One glutamate stands out at this binding site: it projects from a strand of the target and is ringed by hydroxyl groups from the starting binder, a nanobody. The target is a YCII-related domain-containing protein from Exiguobacterium. Every structure and outcome here is a computer prediction, and none has been tested in the laboratory.

Target sequence: MYFLFIGYYDAEKMNQSSQEELDAVMERCNPPLEQFFKQTRVLQEWHPGADTKQARLSGGQIERQDGPDTRKAEQIGSLILFEADDLEQAVDLALLHPTTQLAEAEQYGWRMEVRPLLDVKDA

Starting nanobody: QLQLVESGGGLVQAGGSLRLSCTASGSYYTMGWFRQGPGKEREFVASISLYSGFTYYVDSVKGRFTISRDNAKNTLYLQMNSLKSEDTAVYYCAARYYFSGHGWPHWGKGTRVTVSS

Backbone model:
Amino acid sequence: MYFLFIGYYDAEKMNQSSQEELDAVMERCNPPLEQFFKQTRVLQEWHPGADTKQARLSGGQIERQDGPDTRKAEQIGSLILFEADDLEQAVDLALLHPTTQLAEAEQYGWRMEVRPLLDVKDA
Amino acid sequence: QLQLVESGGGLVQAGGSLRLSCTASGSYYTMGWFRQGPGKEREFVASISLYSGFTYYVDSVKGRFTISRDNAKNTLYLQMNSLKSEDTAVYYCAARYYFSGHGWPHWGKGTRVTVSS
Repeated sequence: MYFLFIGYYDAEKMNQSSQEELDAVMERCNPPLEQFFKQTRVLQEWHPGADTKQARLSGGQIERQDGPDTRKAEQIGSLILFEADDLEQAVDLALLHPTTQLAEAEQYGWRMEVRPLLDVKDA
Repeated sequence: QLQLVESGGGLVQAGGSLRLSCTASGSYYTMGWFRQGPGKEREFVASISLYSGFTYYVDSVKGRFTISRDNAKNTLYLQMNSLKSEDTAVYYCAARYYFSGHGWPHWGKGTRVTVSS
């Protein structure tokens, strides 16, 4: 079965750190990333940028907005397409990812979710 | 300090080949190449990820350019084949760690590639 890992971060919390501090934290992500990719059959990964444009239909009119939903500072930082036997295994594999492995995860509002891909047949 | 050092630029005739190199002082998750042609904006060329090994290319170089990296040496390569005059540019090495919502924070100084007709 195929699953989508969605990794989130809080942009306001991350922007409070210097680039030097962020670089040090991100370098510490390398060991758990190595373990995740060794144990997980990954088909694709993406790292969306923060520059976002949105649109919605409201009162019969297209409304446009630059940036993410202003009700949340949360941003998508990582998307990973991967294979697992079921959702339980998919979550167990995802827990190897830095999102839940580093002490700094709470400081930066890191979280993840895992979703099955409904339109994909026969793993 | 973070450093990315490019090399391998030069003058080459159309249809020829060059290989660019970039040595990094740290282990970045994603490394890539950008270029800036005369009077143009800097544009993405190719990237490669450390552990997944996935590669990405701008359409204009697919089939002609190959990105690779030697993770033990922290060195990024761009093999450029079938070069065209449109490939004339300063080529920049760029790097980022895994969580980078702000694009590419680390850049080299560039290496010049000139493709003559």

Numbering runs sequentially along each chain, with no antibody scheme. The glutamate is target Glu45, and its partners are binder Tyr29 in CDR1, the first binding loop, and Ser49 and Ser52 in CDR2. The binder's CDR3 lies against a target helix bearing Asp23 and Met26 and reaches the target's loop residues His47 and His97. Each mutant is made from, and compared with, the best design so far, called the reference.

What happens when the binder's CDR2 takes Ser52→Trp and Phe54→Val?

Prediction: The mutant is inferior by the score, and the starting design remains the reference. Trp52 spreads over target Phe37, Val42 and Leu43 but gives up serine's hydrogen bond to Glu45. Val54 only grazes the target stretch from Val42 to Glu45 that phenylalanine covers. The new nonpolar contact probably cannot repay these losses.

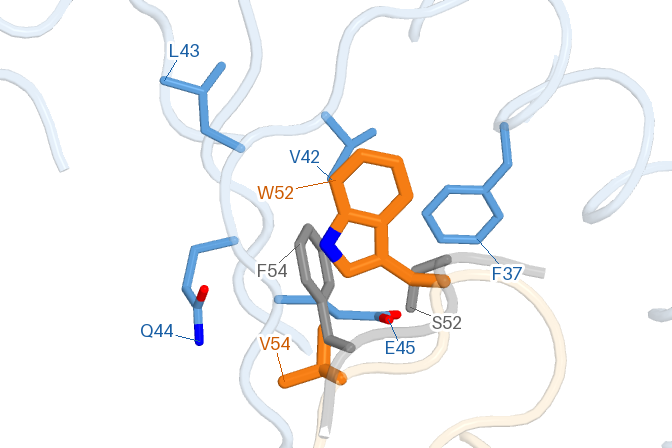
Ser52→Trp and Phe54→Val near target Phe37, Val42 and Glu45, with old side chains gray, new ones orange and target residues blue. Each close-up shows one of several predicted models, with close polar atoms joined by dashes; only those that persist from model to model count as bonds in the text.

What about Tyr97→Ile and Tyr98→Asn, in CDR3?

Prediction: This pair is superior by the score and becomes the reference. Binder Ile97 keeps only target Met26 of tyrosine's helix contacts, and Asn98 loses the hydrogen bonds to target His47, Ser78 and His97. Those losses do not explain an improvement. The benefit may lie elsewhere, as binder Tyr29 now rests against target Met26 and His47, and binder Tyr51 adds a hydrogen bond to target Asn30.

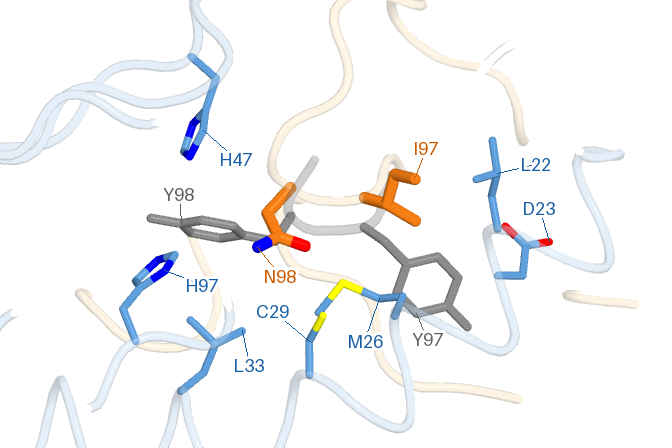
Tyr97→Ile and Tyr98→Asn with target Asp23, Met26, Leu33, His47 and His97.

Suppose the same positions now take Ile97→Trp and Asn98→Trp?

Prediction: By the score the mutant is superior, so both changes are carried forward. Binder Trp97 lies along target Asp23, Met26 and Glu27 and hydrogen-bonds to Asp23. Where asparagine makes only glancing contact, Trp98 settles among target Cys29, Leu33, Ser78, His97, Thr99 and Trp110. An indole offers a broad nonpolar face and a hydrogen-bond donor, which plausibly suits this mixed surface, though neither change is tested alone.

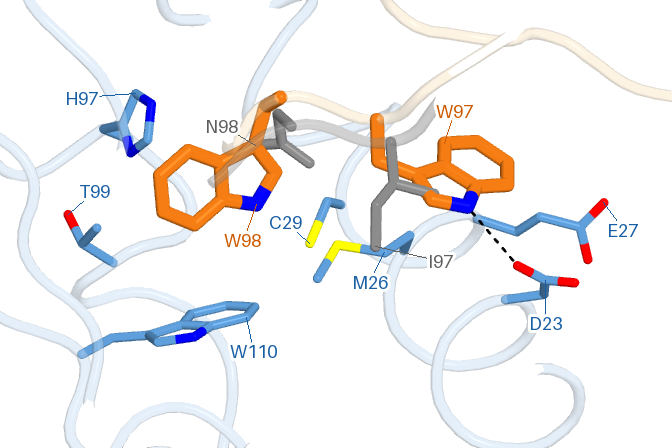
Ile97→Trp and Asn98→Trp among target Asp23, Met26, Cys29, His97 and Trp110.

How does CDR2 respond to Tyr51→Phe with Phe54→Ile?

Prediction: The score is about level, and the reference stays. Phe51 keeps the ring against target Leu33, Glu34 and Phe37, but has no hydroxyl to bond with Asn30. Ile54 holds only target Gln44 of phenylalanine's contacts. Nonpolar bulk at these positions may be enough to do most of the work.

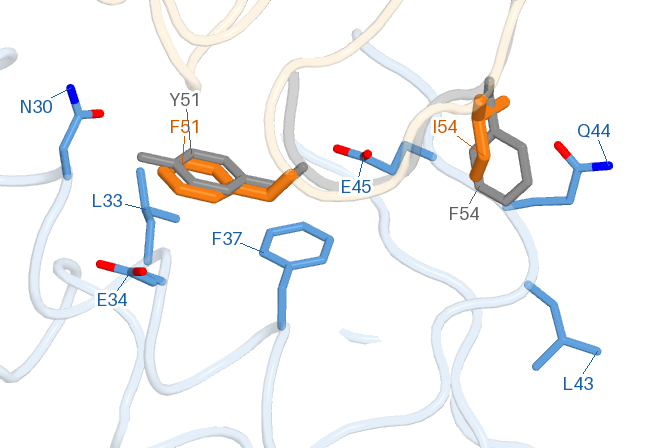
Tyr51→Phe and Phe54→Ile beside target Asn30, Leu33, Phe37 and Gln44.

And if Tyr51→Phe is paired with Trp98→Ser?

Prediction: This mutant is comparable by the score and is not kept. Phe51 again forgoes the bonds to target Asn30, Ser98 leaves tryptophan's pocket largely vacant, and binder Ser100 loses its hold on target His47, Pro48 and Gly77. Binder Phe99 gains contact with target Trp110, which may compensate, but the contacts do not fully explain the tie.

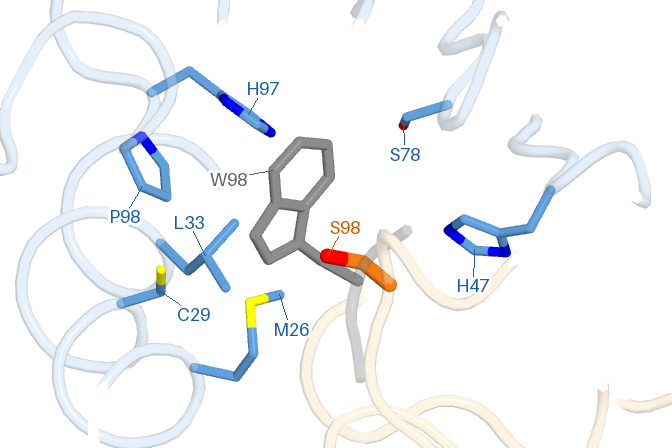
Trp98→Ser with target Cys29, Leu33, His47, Ser78 and His97.

What follows from Ser52→His in CDR2 and His106→Arg at the end of CDR3?

Prediction: The result is inferior by the score. Arg106 replaces histidine's hydrogen bond to target Asp23 with a salt bridge, and His52 still bonds to target Glu45 while adding contact with Phe37. However, binder Ser49 and Phe54 both lose their contacts with that glutamate. A larger residue at 52 may disturb its neighbours, and a salt bridge need not repay the cost of taking its charges out of water.

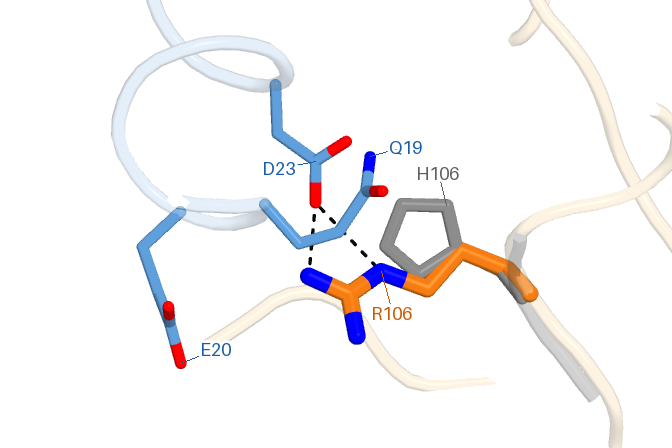
His106→Arg beside target Gln19, Glu20 and Asp23.

Where do Ser49→Asn, Trp97→Ile and Gly101→Val leave the design?

Prediction: They leave it inferior by the score. Ile97 touches target Leu22 and Met26 but cannot supply tryptophan's hydrogen bond to Asp23, while Val101 leans on target Tyr9, which glycine scarcely reaches. Asn49 keeps a bond to target Glu45, yet binder Ser52 loses its own. The cost could lie at either the helix or the strand.

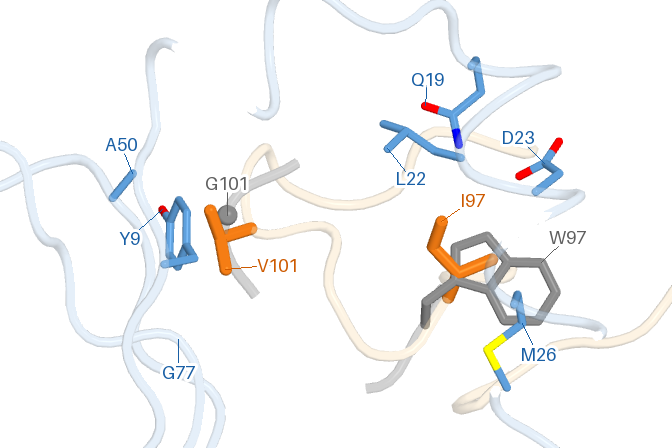
Trp97→Ile and Gly101→Val near target Tyr9, Leu22, Asp23 and Met26.

What if Ser49→Asn comes with Trp97→Tyr?

Prediction: This mutant is also inferior by the score. Tyr97 hydrogen-bonds to target Gln19 and Asp23, but lacks tryptophan's contact with Glu27. Asn49 bonds to target Glu45, and binder Ser52 again lets go of it. Having a donor for target Asp23 is apparently not sufficient in this combination.

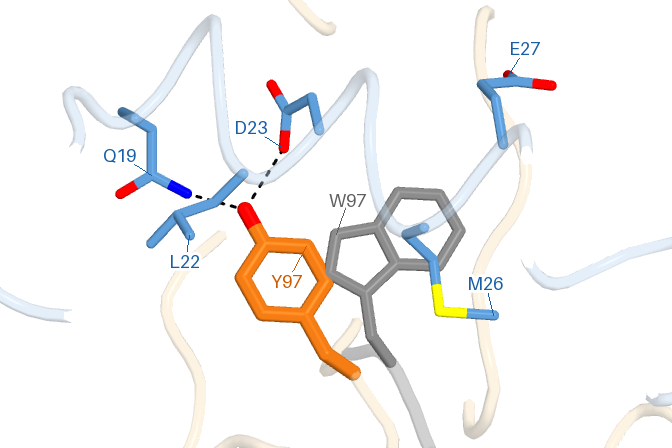
Trp97→Tyr against target Gln19, Leu22, Asp23, Met26 and Glu27.

How does Gly26→Asn in CDR1 fare alongside Ser49→Asn and Trp98→Gln?

Prediction: The score is essentially unchanged, so the reference stands. Binder Asn26 forms a hydrogen bond to target Glu27 that glycine lacks, and Asn49 bonds to target Glu45, this time without displacing binder Ser52. Gln98 trades tryptophan's pocket for target Met26 and His47, while binder Phe99 picks up target Ser78 and Trp110. Gains and losses may cancel, and Asn49 is evidently tolerable in some company.

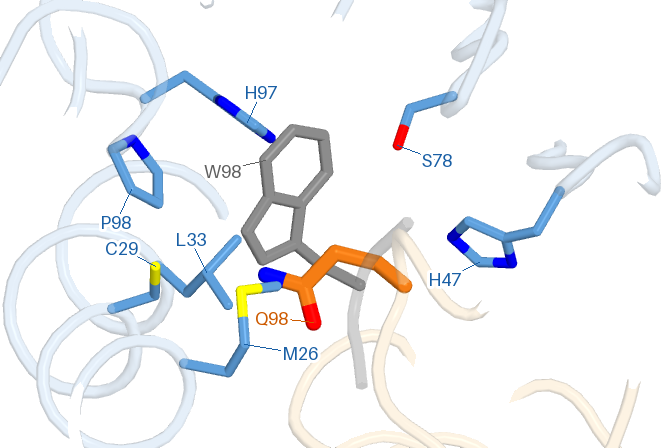
Trp98→Gln with target Met26, Leu33, His47, Ser78 and His97.

What would you expect of Tyr51→Asn in CDR2 and Arg96→Lys in CDR3?

Prediction: By the score, the pair is inferior. Asn51 still meets target Leu33 and Phe37 but loses Glu34 and the bonds to Asn30. Lys96 hardly reaches target His47, which arginine both lies against and hydrogen-bonds. Since phenylalanine is tolerated at 51, the missing ring may matter, though so may the loss of arginine's flat guanidinium group.

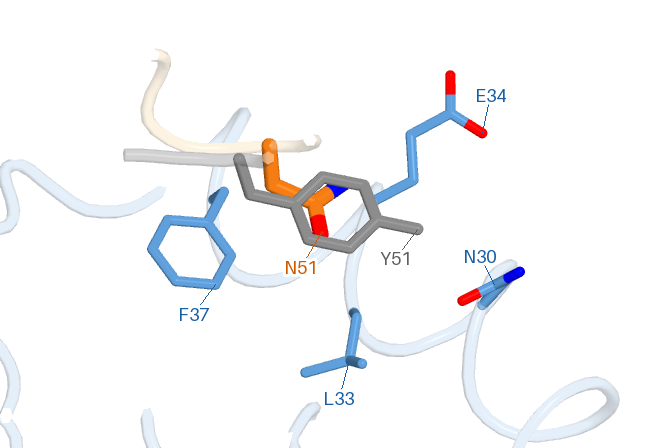
Tyr51→Asn beside target Asn30, Leu33, Glu34 and Phe37.

What does Trp98→Ser do in the company of His106→Tyr?

Prediction: The combination is inferior by the score. Ser98 again vacates the pocket, and binder Ser100 again loses its bonds to the target backbone. Tyr106 keeps histidine's partner, target Asp23, and adds a bond to Gln19. Because Ser98 appears earlier in a tie, suspicion falls on Tyr106 or the pairing, although the tyrosine's contacts reveal no fault.

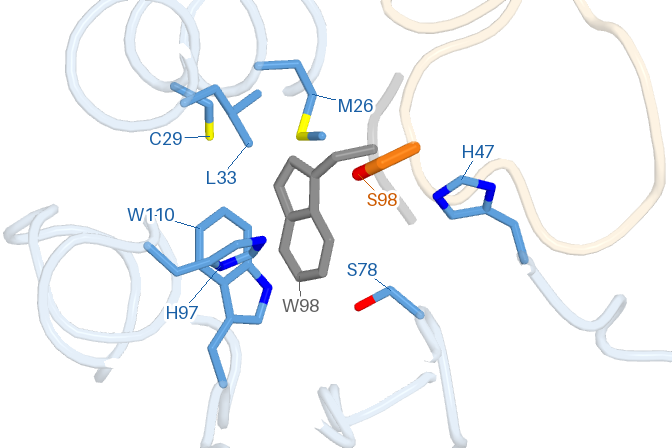
Trp98→Ser among target Met26, Leu33, His47, His97 and Trp110.

Now take Ser27→Thr in CDR1 with Phe99→Leu and His102→Leu in CDR3: what happens?

Prediction: The mutant is superior by the score, and all three changes enter the reference. Binder Thr27 keeps the backbone hydrogen bond to target Asn30 and now also nestles against it. Leu99 retains phenylalanine's contacts with target Tyr9, Met14, Met26 and Gly77 and adds Trp110. Leu102 gives up a bond to target Asn15 and only brushes the surface. Threonine's extra methyl and leucine's branched shape may give a closer fit.

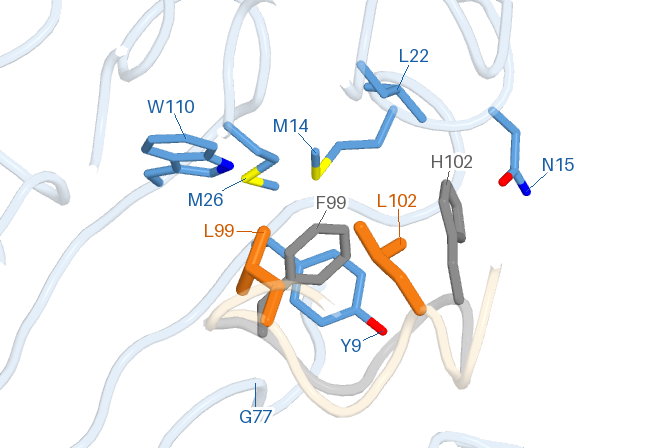
Phe99→Leu and His102→Leu near target Tyr9, Met14, Asn15, Met26 and Trp110.

How do Ser49→Asn, Tyr51→Phe and Trp97→Phe compare with this reference?

Prediction: Together they are inferior by the score. Both phenylalanines stay on the target's helical surface, but neither side chain can donate a hydrogen bond, so the links to target Asn30 and Asp23 go. Asn49 gains a bond to target Glu45 as binder Ser52 loses one. Every mutant that replaces Trp97 also carries Asn49 and loses that Ser52 bond, so the causes cannot be separated.

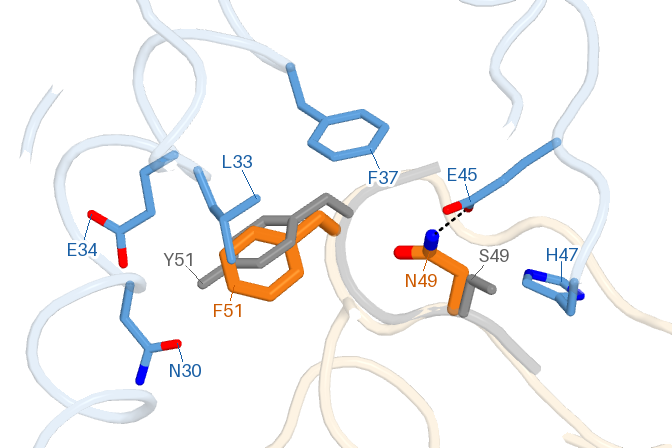
Tyr51→Phe and Ser49→Asn with target Asn30, Phe37, Glu45 and His47.

What comes of Ser52→Gln, Phe54→Ser and Trp98→Val?

Prediction: This mutant is far inferior by the score. Gln52 exchanges serine's bond to target Glu45 for one to the backbone of Val42. Ser54 makes no lasting contact with the strand, and Val98 keeps only target Leu33 from tryptophan's pocket. Smaller residues at 54 and at 98 are tolerated in separate mutants, so the damage may come from stripping both patches at once while disturbing the bonds around target Glu45.

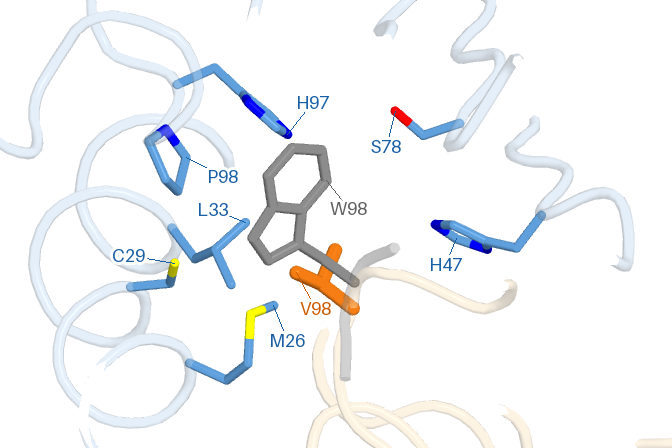
Trp98→Val among target Cys29, Leu33, His47, Ser78 and His97.

What if Thr27→Ser and Leu99→Phe restore two earlier residues?

Prediction: The score places this mutant as inferior, so Thr27 and Leu99 stay. Binder Ser27 keeps its backbone bond to target Asn30 but loses the packing, and Phe99 loses target Trp110. Binder Leu102 is still present, so it cannot match the reference unaided. At least one of the other two changes appears to contribute.

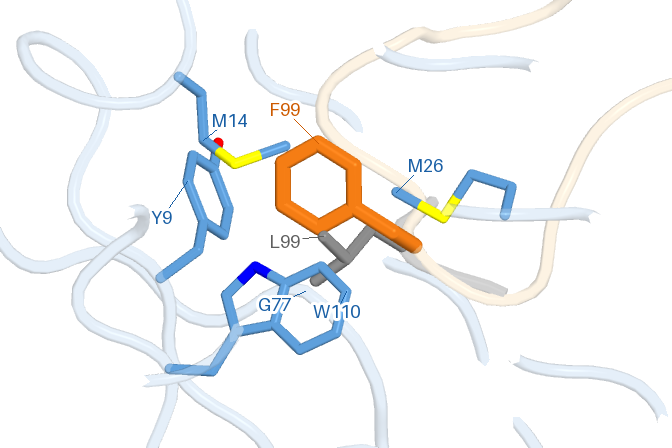
Leu99→Phe beside target Tyr9, Met14, Met26, Gly77 and Trp110.

How about Tyr56→Phe, just past CDR2, and Ser100→Asn in CDR3?

Prediction: The pair proves inferior by the score. Without its hydroxyl, Phe56 loses the bond to the backbone of target Glu45 and no longer holds contact with the target. Asn100 preserves most of serine's interactions, but not its side-chain bond to the backbone of target Gly77. Either hydroxyl may matter because it satisfies an exposed backbone group.

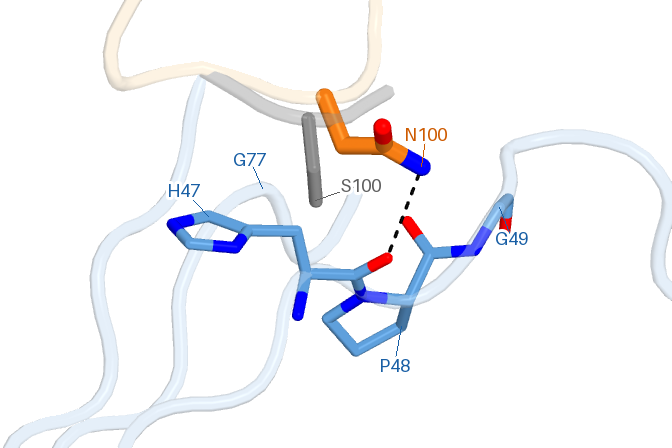
Ser100→Asn with target His47, Pro48, Gly49 and Gly77.

What is the effect of Ser100→Ile and Gly101→Val, side by side in CDR3?

Prediction: The mutant is inferior by the score, and the reference holds. Ile100 still touches target His47 and Val101 meets target Tyr9, but the hydrogen bonds to the backbone of target Pro48 and Gly77 disappear. Binder Arg96 also comes away from target His47. Bulky, branched side chains probably keep this turn from lying close to the target's main chain.

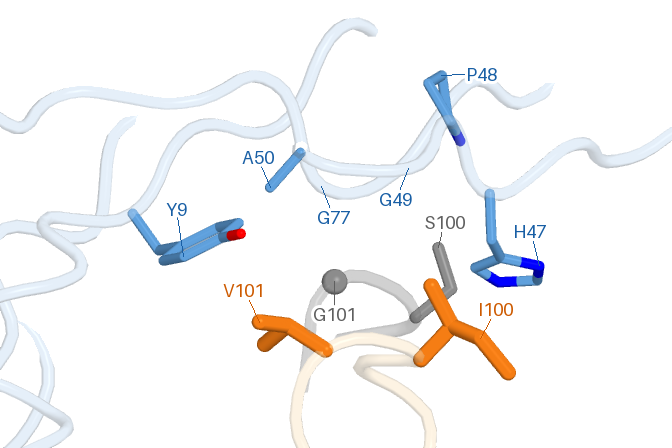
Ser100→Ile and Gly101→Val near target Tyr9, His47, Pro48 and Gly77.

The best design overall differs from the start by Ser27→Thr, Tyr97→Trp, Tyr98→Trp, Phe99→Leu and His102→Leu. It is far superior to the start by the score, and its interface is predicted with confidence.

Final nanobody: QLQLVESGGGLVQAGGSLRLSCTASGTYYTMGWFRQGPGKEREFVASISLYSGFTYYVDSVKGRFTISRDNAKNTLYLQMNSLKSEDTAVYYCAARWWLSGLGWPHWGKGTRVTVSS

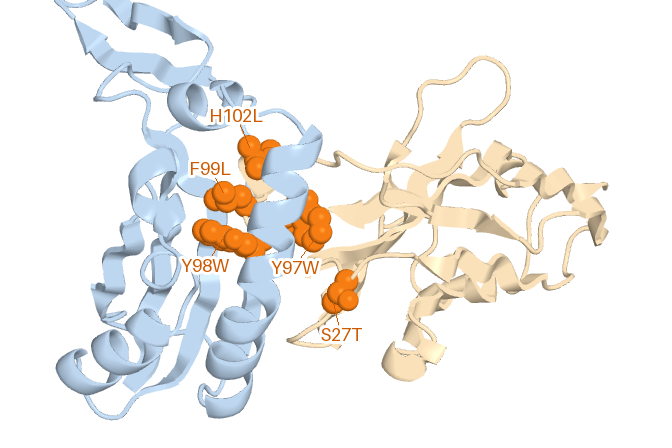
The whole final complex, with the target pale blue, the binder pale orange and side chains that differ from the start as orange spheres.

So what does this target want from a binder? Along its helices, the predictions favor broad rings: tryptophan at binder position 97, over target Asp23, Met26 and Glu27, and an aromatic residue at 51, against target Leu33 and Phe37. They also favor binder Thr27 and Leu99 as a pair. Binder Trp98 fills the neighbouring pocket, though serine or glutamine can match it in some combinations.

Along the target's strands and loops, the predictions favor well-placed hydroxyls, with binder Ser52 and Tyr56 at target Glu45 and a sizeable nonpolar side chain at 54. They favor the compact binder pair Ser100 and Gly101 against the target backbone, binder Arg96 on target His47, and binder His106 on target Asp23. They disfavor enlarging binder positions 52, 100, 101 or 106, replacing Trp97 alongside Asn49, and shrinking 54 and 98 together. Since every mutant combines changes, these preferences remain inferences about predicted binding.